# A nanobody against ribonuclease H, swap by swap

The nanobody covered a patch of ribonuclease H where β-strands met the end of a helix and its adjoining loop. Aliphatic and aromatic side chains lay there among lysines, which offered both a hydrocarbon stem and a charged tip.

Target sequence: MSDTEASKQVIIYTDGACSKNPGPGGWAAVLKYGEHIKEVSGGEPHTTNQRMEIMAVIGALRVLKQPCDVVVYSDSAYVINCFQQKWYVNWQRNGWRNSKGETVQNRDLWEELLSVMAPHKVQWKKVKGHAGVAWNERCDELARAAIPR

Starting nanobody: EVQLVESGGGLVQAGGSLRLFCAASGFTVSSNEVAWLRQAPGKRREWVADIFSNGYIDYADSVKDRFTISRDNAKNTVSLQMNSLKPEDTAIYFCARRIRELPFAIDEVREDDYYWGQGTQVTVSS

A model of the two together, with the target as the first chain:
């Protein structure tokens, strides 16, 4: 039996945190595939909450060794709304400009996220239920532990 | 029938190097996740390194930068180059094929997840 028949989806929980915003920050993700669990994290000395929220998804997707069906759970409205409201579609059409004509904030990370997503089928879901909250709290713990200093 | 046969173990002084070989039959190393694991006396089996079918490689933190996994698709072998050996690297080293390749490397070892070789002893003296 191939992996696509036994367990088709990688479930990813993500979170980012900063001790000051802007300032030192960390990101984390928990990847689940059947019974298998992998935790990943990283930190940056000068960053923002929004950047760490995006980095958590990038870091998780970089762990995958093959194209996957992926479900990403996030409590970040910033990340979720980009895909639900299709912000990136408008940005790609208008050269990554906001309503003031300035380059969209965090364009570098959004472009990287879109690139790492390309091989995968990604669904975006809001964290719900006590089980989902527990995994998101684990991500918050890992993200805060990864903050430099 | 899936078989893995390790060779190249032995006694080596601390700071030395050793190269292990794994000869595979019954499957192709280029189409499977193949790993090296080790078991020190009185301890559980520990994951050391992985090579995935697409050539991606991952290492345990304890051996990163000292060990190099590679494969030779023509000979159907996987190798482990071990440099800067320490007494704590003393173990029986196993070559193993994961029964079903995973989408990411896992360091938790479940014996039922692999087809195992017989192992080869590596002893690092101080």
């Amino acid at each position: 039996m191939s992996d696509t028949e036994a367990s088709k989806q990688v479930i990813i929980y993500t979170d980012g945190a900063c001790s000051k915003n802007p300032g030192p920050g960390g990101w984390a993700a928990v990847l689940k595939y059947g019974e298998h669990i992998k935790e990943v994290s990283g930190g940056e000395p000068h960053t923002t909450n929004q950047r760490m929220e995006i980095m958590a998804v990038i870091g998780a997707l970089r762990v995958l060794k093959q194209p996957c069906d992926v479900v990403v759970y996030s409590d970040s409205a910033y990340v979720i709304n980009c895909f639900q409201q299709k912000w990136y579609v408008n940005w790609q059409r208008n050269g990554w400009r906001n309503s003031k004509g300035e380059t969209v904030q965090n364009r570098d990370l959004w472009e990287e996220l879109l690139s790492v997503m390309a091989p995968h089928k990604v669904q975006w879901k809001k964290v719900k239920g006590h089980a989902g909250v527990a995994w998101n709290e684990r991500c918050d713990e890992l993200a805060r532990a990864a903050i430099p200093r | 029938e899936v078989q893995l046969v390790e060779s190249g173990g032995g006694l080596v002084q601390a700071g030395g190097s050793l190269r292990l070989f794994c000869a595979a039959s019954g499957f192709t190393v280029s189409s499977n996740e193949v790993a090296w694991l080790r078991q020190a006396p009185g301890k559980r089996r520990e994951w050391v390194a992985d090579i995935f079918s697409n050539g991606y490689i991952d290492y345990a933190d304890s051996v990163k930068d000292r060990f190099t996994i590679s494969r030779d698709n023509a000979k159907n072998t996987v190798s482990l180059q071990m440099n800067s050996l320490k007494p704590e690297d003393t173990a029986i080293y196993f070559c193993a094929r994961r029964i079903r390749e995973l989408p990411f490397a896992i360091d938790e070892v479940r014996e039922d997840d692999y087809y195992w070789g017989q192992g080869t002893q590596v002893t690092v003296s101080s």

Numbering ran sequentially along each chain, not by an antibody convention. At the start, the binder's CDR2 loop gathered around target K65, while its CDR3 loop lay across target V10, L31, Y33, H36, K38 and V63. Each trial altered the template, meaning the best design up to that point. All structures and outcomes were computed, and none was confirmed by experiment.

## Trial 1: R100L and L102Y

In CDR3, R100 had no lasting target contact, while L102 rested against target Y33 and H36. Of the template and the double variant, the better predicted binder was the template. The variant could not be placed reliably, so contacts offered no explanation.

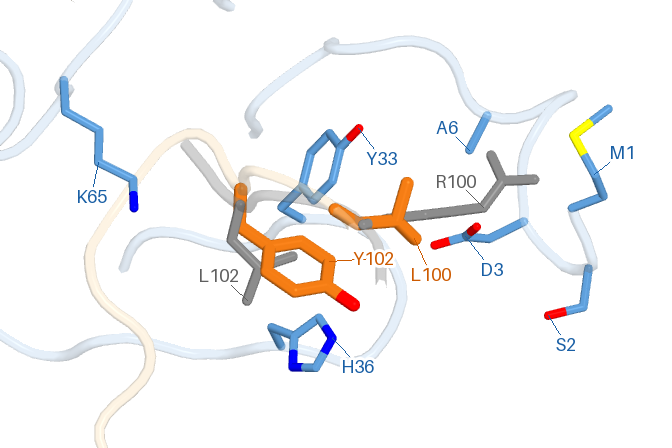
R100L and L102Y near target Y33, H36 and K65, with old side chains gray, new ones orange and target residues blue. Dashes in these pictures mark polar contacts in a single prediction; the text counts only contacts that most of the models share.

## Trial 2: E101R and D113R

These swaps reversed the charges of CDR3 residues E101 and D113, which grazed target Q66 and H36, respectively. The mutant was expected to bind less avidly than the template. Its placement was uncertain, but added positive charge may have suited this lysine-rich surface poorly.

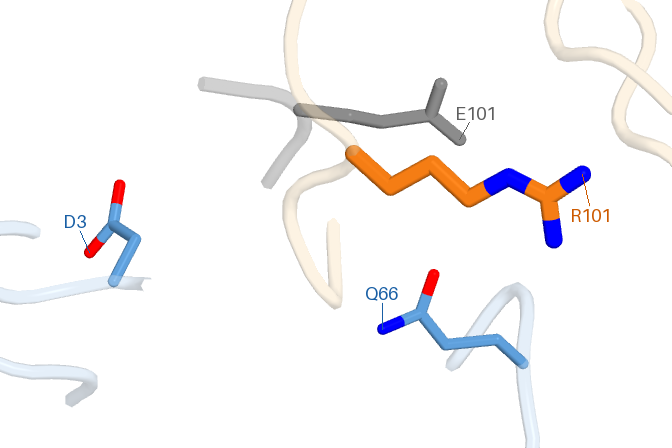
E101R near target D3 and Q66.

## Trial 3: I106V

CDR3 residue I106 leaned on target H36. Shortening it to valine produced tighter predicted binding, and the variant became the template. V106 kept the same contact, so the cause was unclear; perhaps the smaller branched side chain fitted more easily against the ring.

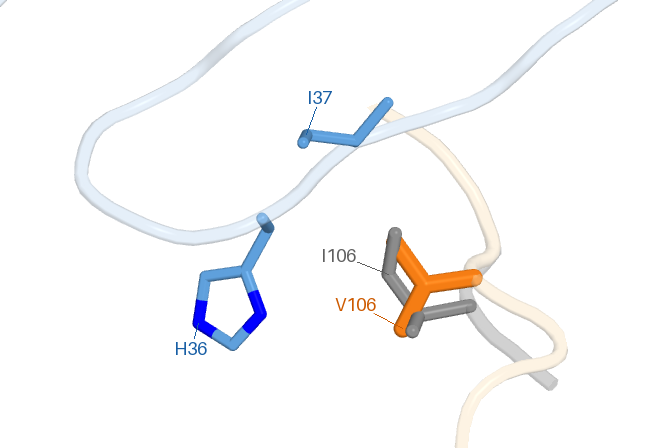
I106V beside target H36 and I37.

## Trial 4: F52I and R100V

F52 in CDR2 lay against target K65, while R100 in CDR3 lacked a steady partner. Together the swaps were predicted to make a far tighter binder, and both were carried forward.

I52 reached target K65 and Q66, and V100 brushed target Y33. Binder D50 gained a salt bridge to K65, while E101 hydrogen-bonded through its backbone to target K8, which P103 now also touched. Binder A105 lost its hydrogen bond to target K38, and R110 its salt bridge to target E35. The loops apparently resettled, and this comparison alone could credit neither swap.

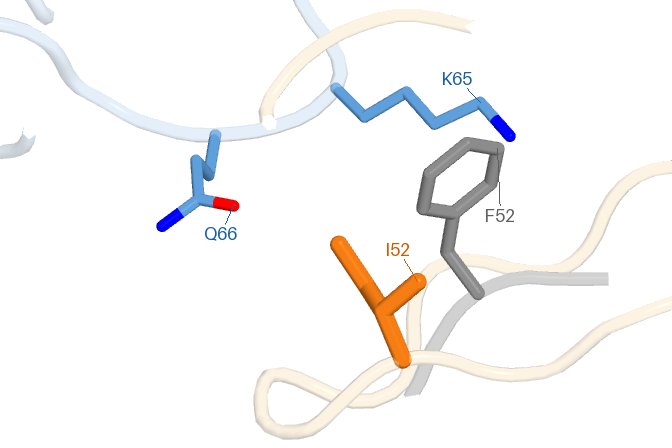
F52I beside target K65 and Q66.

## Trial 5: I52F

Binder I52, in contact with target K65 and Q66, was returned to phenylalanine. As a result, predicted affinity was lost. F52 touched only K65, and the surrounding contact changes of trial 4 were reversed. In this setting, isoleucine seemed to permit a better seating of both loops.

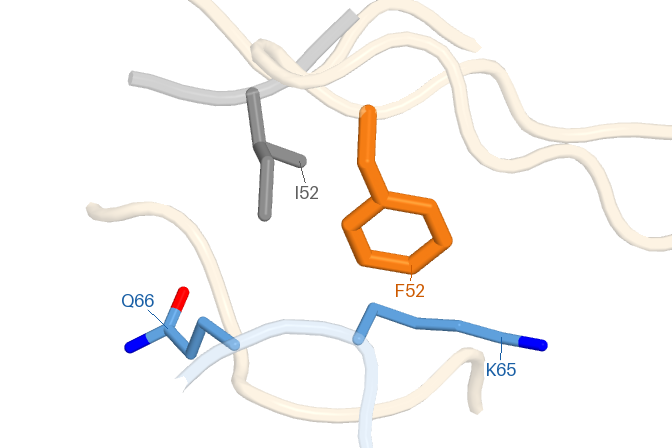
I52F beside target K65 and Q66.

## Trial 6: N54Y and L102Y

N54 in CDR2 hydrogen-bonded to the backbone of target K65, and L102 in CDR3 met target Y33 and H36. Between template and variant, the template was by far the better predicted binder. No dependable pose emerged. L102Y had now appeared in two setbacks, hinting that the ring fitted poorly, but it was never tested alone.

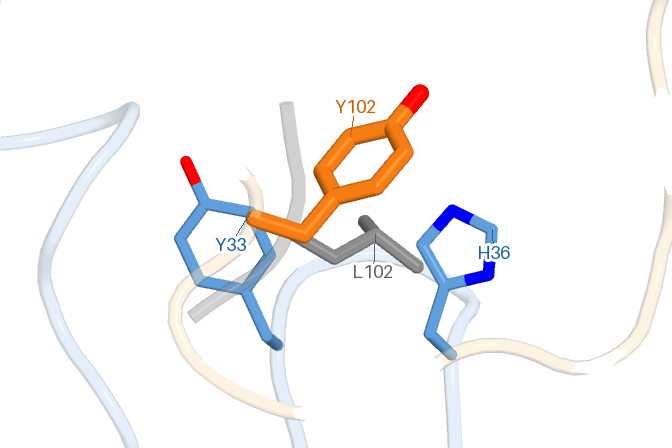
L102Y beside target Y33 and H36.

## Trial 7: V100I and P103A

Binder V100 skimmed target Y33, whereas P103 nestled among target K8, V10, Y33 and Q66 and shared a backbone hydrogen bond with K65. The mutant was expected to bind far less avidly than the template. Its contacts were unresolved, though losing the rigid proline seemed a likelier cause than enlarging the valine.

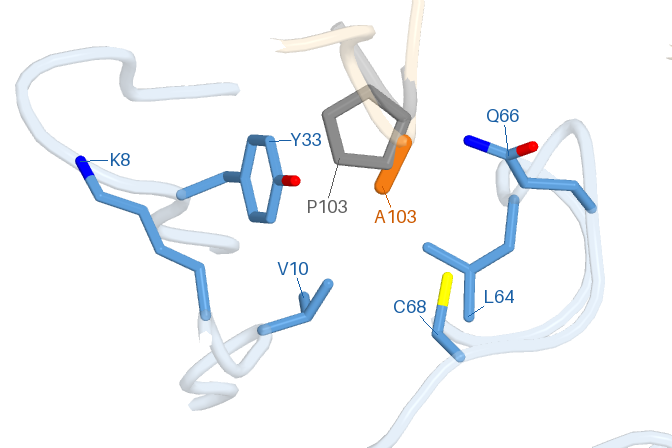
P103A among target K8, V10, Y33 and Q66.

## Trial 8: A105W and D113L

In CDR3, A105 lightly touched target K38 and K65, and D113 grazed target H36. The swaps produced much weaker predicted binding than the template's. The variant had no trustworthy placement; possibly tryptophan needed more room than the alanine site offered.

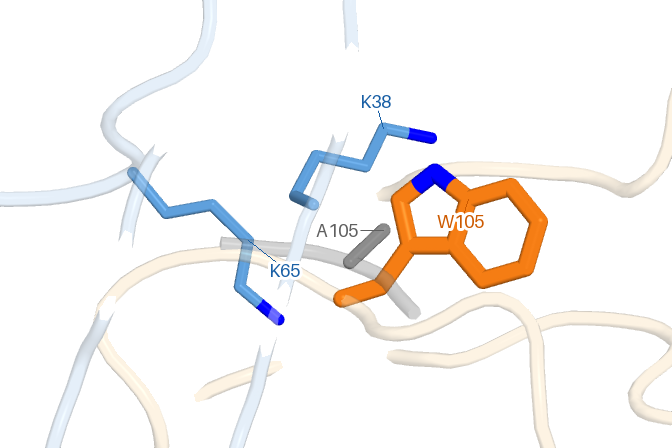
A105W near target K38 and K65.

## Trial 9: D50P and D113T

D50 in CDR2 formed a salt bridge with target K65, while D113 in CDR3 sat at the edge of target H36. The pair was predicted to make a far looser binder than the template. T113 settled against H36 and binder F104 reached target I37, but P50 had no partner and P103 left target Q66. The missing charge pair, or backbone strain from proline, probably outweighed the new packing.

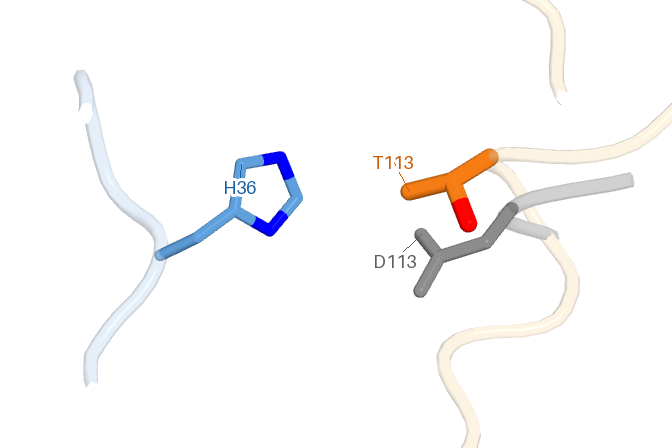
D113T beside target H36.

## Trial 10: V100R

Binder V100, in glancing contact with target Y33, was returned to arginine. Computed affinity consequently fell below the template's. R100 found no steady partner, and P103 lost target Q66. Valine thus mattered in its own right, perhaps by shaping CDR3 more than by touching the target.

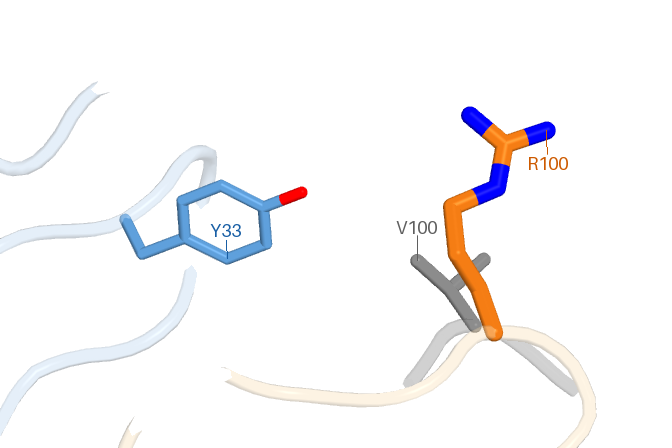
V100R near target Y33.

## Trial 11: P103Q

This swap changed only the CDR3 proline lodged against target K8, V10, Y33 and Q66. Of the two designs, the template was predicted to bind far better. The variant could not be positioned with confidence. Together with trial 7, this suggested that proline supplied both compact packing and a backbone set to pair with target K65.

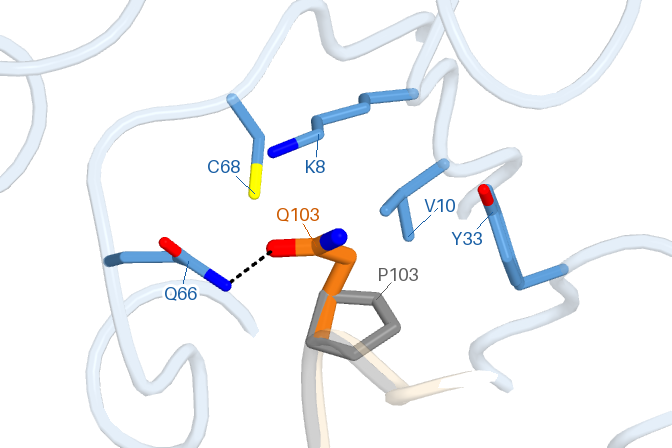
P103Q among target K8, V10, Y33 and Q66.

## Trial 12: D58Y and E101W

D58 in CDR2 just reached target K65, while E101 in CDR3 lay against target K8 and made a backbone hydrogen bond to it. The mutant was expected to bind much less avidly than the template. Its pose remained uncertain, but trading acids for bulky rings near lysines plausibly cost both attraction and fit.

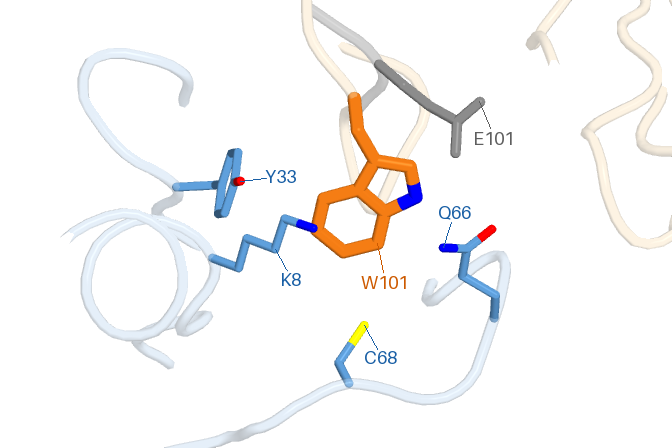
E101W near target K8, Y33 and Q66.

## Trial 13: D58T and F104S

Binder D58 skirted target K65, whereas F104 was bedded against target L31, K32, Y33, H36, K38 and V63. What the swaps produced was far weaker modelled binding than the template's. No reliable pose was available. Serine probably could not replace the broad nonpolar contact of the ring, although D58T may have contributed.

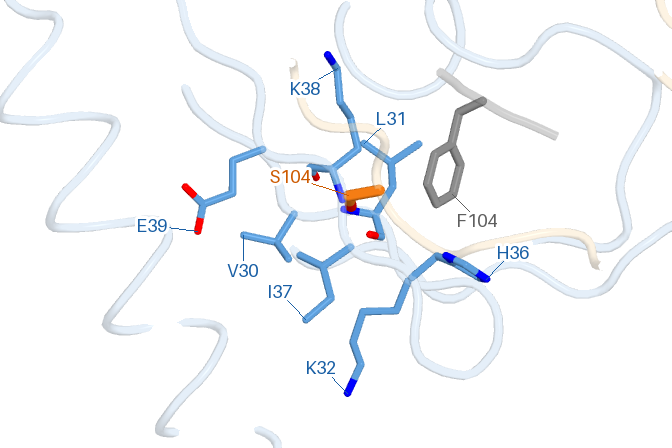
F104S, laid onto the template's pose, near target L31, K32, H36 and K38.

## Trial 14: I57T

CDR2 residue I57 made no sustained contact with the target. Threonine was predicted to leave the binder neither appreciably tighter nor looser, and the template was retained. Neighboring D58 came to rest on target K65, but T57 stayed clear of the target, which probably explained the tolerance.

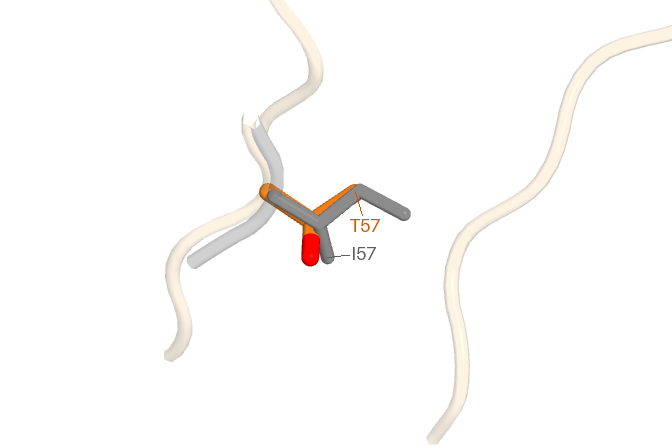
I57T, with no target residue close enough to be drawn.

## Trial 15: Y56D and Y114F

Y56 in CDR2 lay on target K65, while Y114 in CDR3 had no regular target contact. With these swaps, predicted affinity dropped far below the template's. Neither new residue engaged the target; binder I52 and N54 lost their hold on K65, and P103 left target Q66. Aspartate may have disturbed the packing around the lysine despite its complementary charge, though its effect was not isolated.

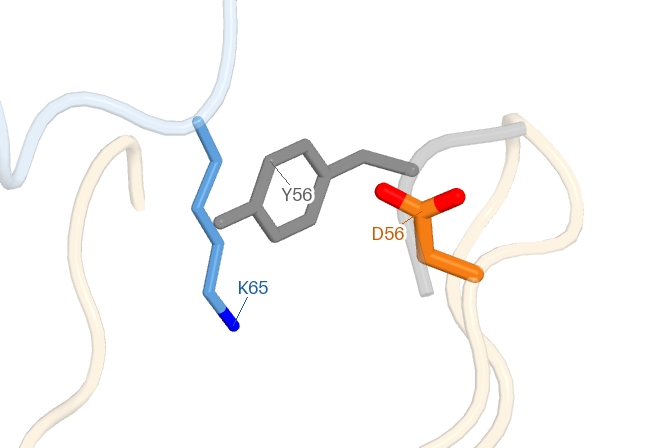
Y56D near target K65.

## Trial 16: I52F and Y56A

In CDR2, I52 touched target K65 and Q66, and Y56 also met K65. Of the template and the variant, the better predicted binder was the variant, which became the new template.

F52, A56 and D58 all lay against K65. Binder R110 regained its salt bridge to target E35, while D50 lost its bridge to K65 and F104 left target H36. Since I52F alone had been unfavorable in trial 5, Y56A made the difference in this pairing. Perhaps alanine made room for phenylalanine while keeping a nonpolar contact that aspartate could not provide.

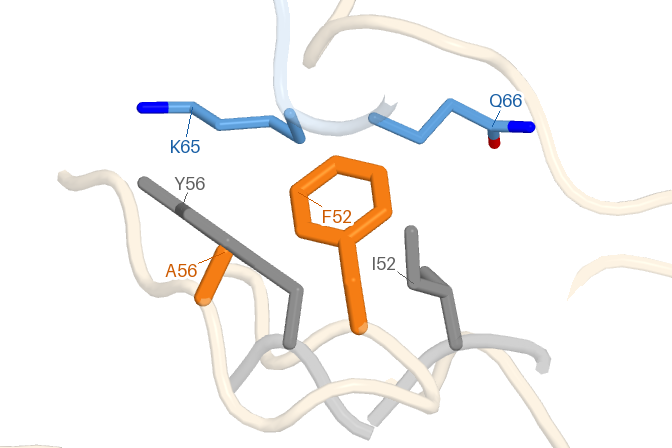
I52F and Y56A beside target K65 and Q66.

## Trial 17: F104Y and R110T

In CDR3, F104 pressed against target V10, L31, K32, Y33, K38 and V63, and R110 paired with target E35. The swaps yielded weaker predicted binding than the template's. Y104 kept most of the packing and added hydrogen bonds to the backbone of target L31, Y33 and H36, while T110 had no partner. The new bonds may not have repaid the cost of burying a hydroxyl and losing a salt bridge.

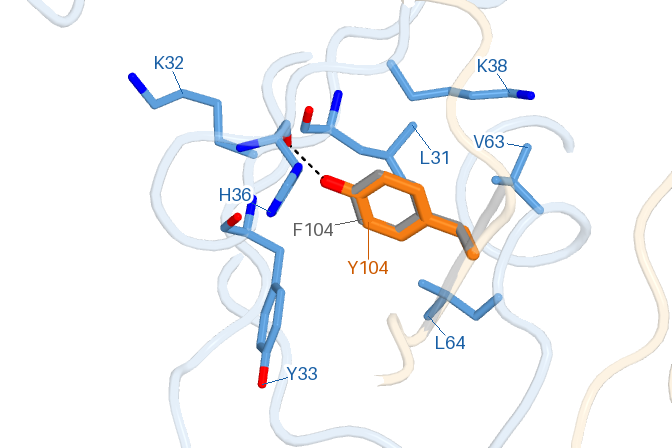
F104Y among target L31, Y33, H36, K38 and V63.

## Trial 18: E101K and D107L

In CDR3, the backbone of E101 hydrogen-bonded to target K8, and D107 formed a salt bridge with target K38. Relative to the template, the swaps were predicted to make a far looser binder. K101 only brushed target Y33 and Q66, L107 made no lasting contact, and binder D58 lost a salt bridge to target K65. Renewed contacts of binder F104 with target H36 and A105 with K38 did not compensate. As in trials 2 and 12, removing acids probably spoiled the match to the target's lysines.

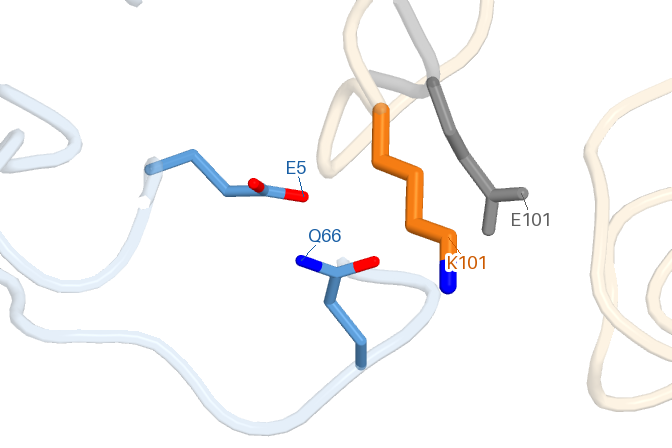
E101K near target E5 and Q66.

## The resulting design

The best design came from trial 16. It differed from the start by Y56A, R100V and I106V, and was predicted to bind far better, with a confidently modelled interface.

Final nanobody: EVQLVESGGGLVQAGGSLRLFCAASGFTVSSNEVAWLRQAPGKRREWVADIFSNGAIDYADSVKDRFTISRDNAKNTVSLQMNSLKPEDTAIYFCARRIVELPFAVDEVREDDYYWGQGTQVTVSS

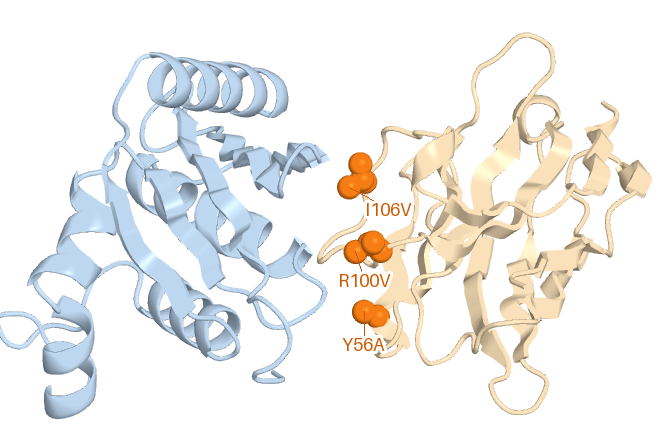
The final complex, with the target pale blue, the binder pale orange and side chains differing from the start as orange spheres.

## What this target wanted from a binder

The predictions favored a nonpolar CDR3 core: L102 against target Y33 and H36, a rigid P103 pairing with the backbone of target K65, and aromatic F104 over target L31 and V63. The evidence was most direct for the proline. Compact valines were preferred at binder positions 100 and 106.

Around target K65, they favored the hydrogen bond from binder N54 and nonpolar side chains sized as a pair: isoleucine at 52 with tyrosine at 56 or, better, phenylalanine with alanine. Polar contacts completed the site, with binder D58, E101 and D107 meeting target K65, K8 and K38, respectively, and binder R110 meeting target E35.

The predictions disfavored replacing P103, making position 104 polar, removing acids near the lysines, and adding bulky rings at 54, 102 or 105, although most of these warnings rested on paired swaps.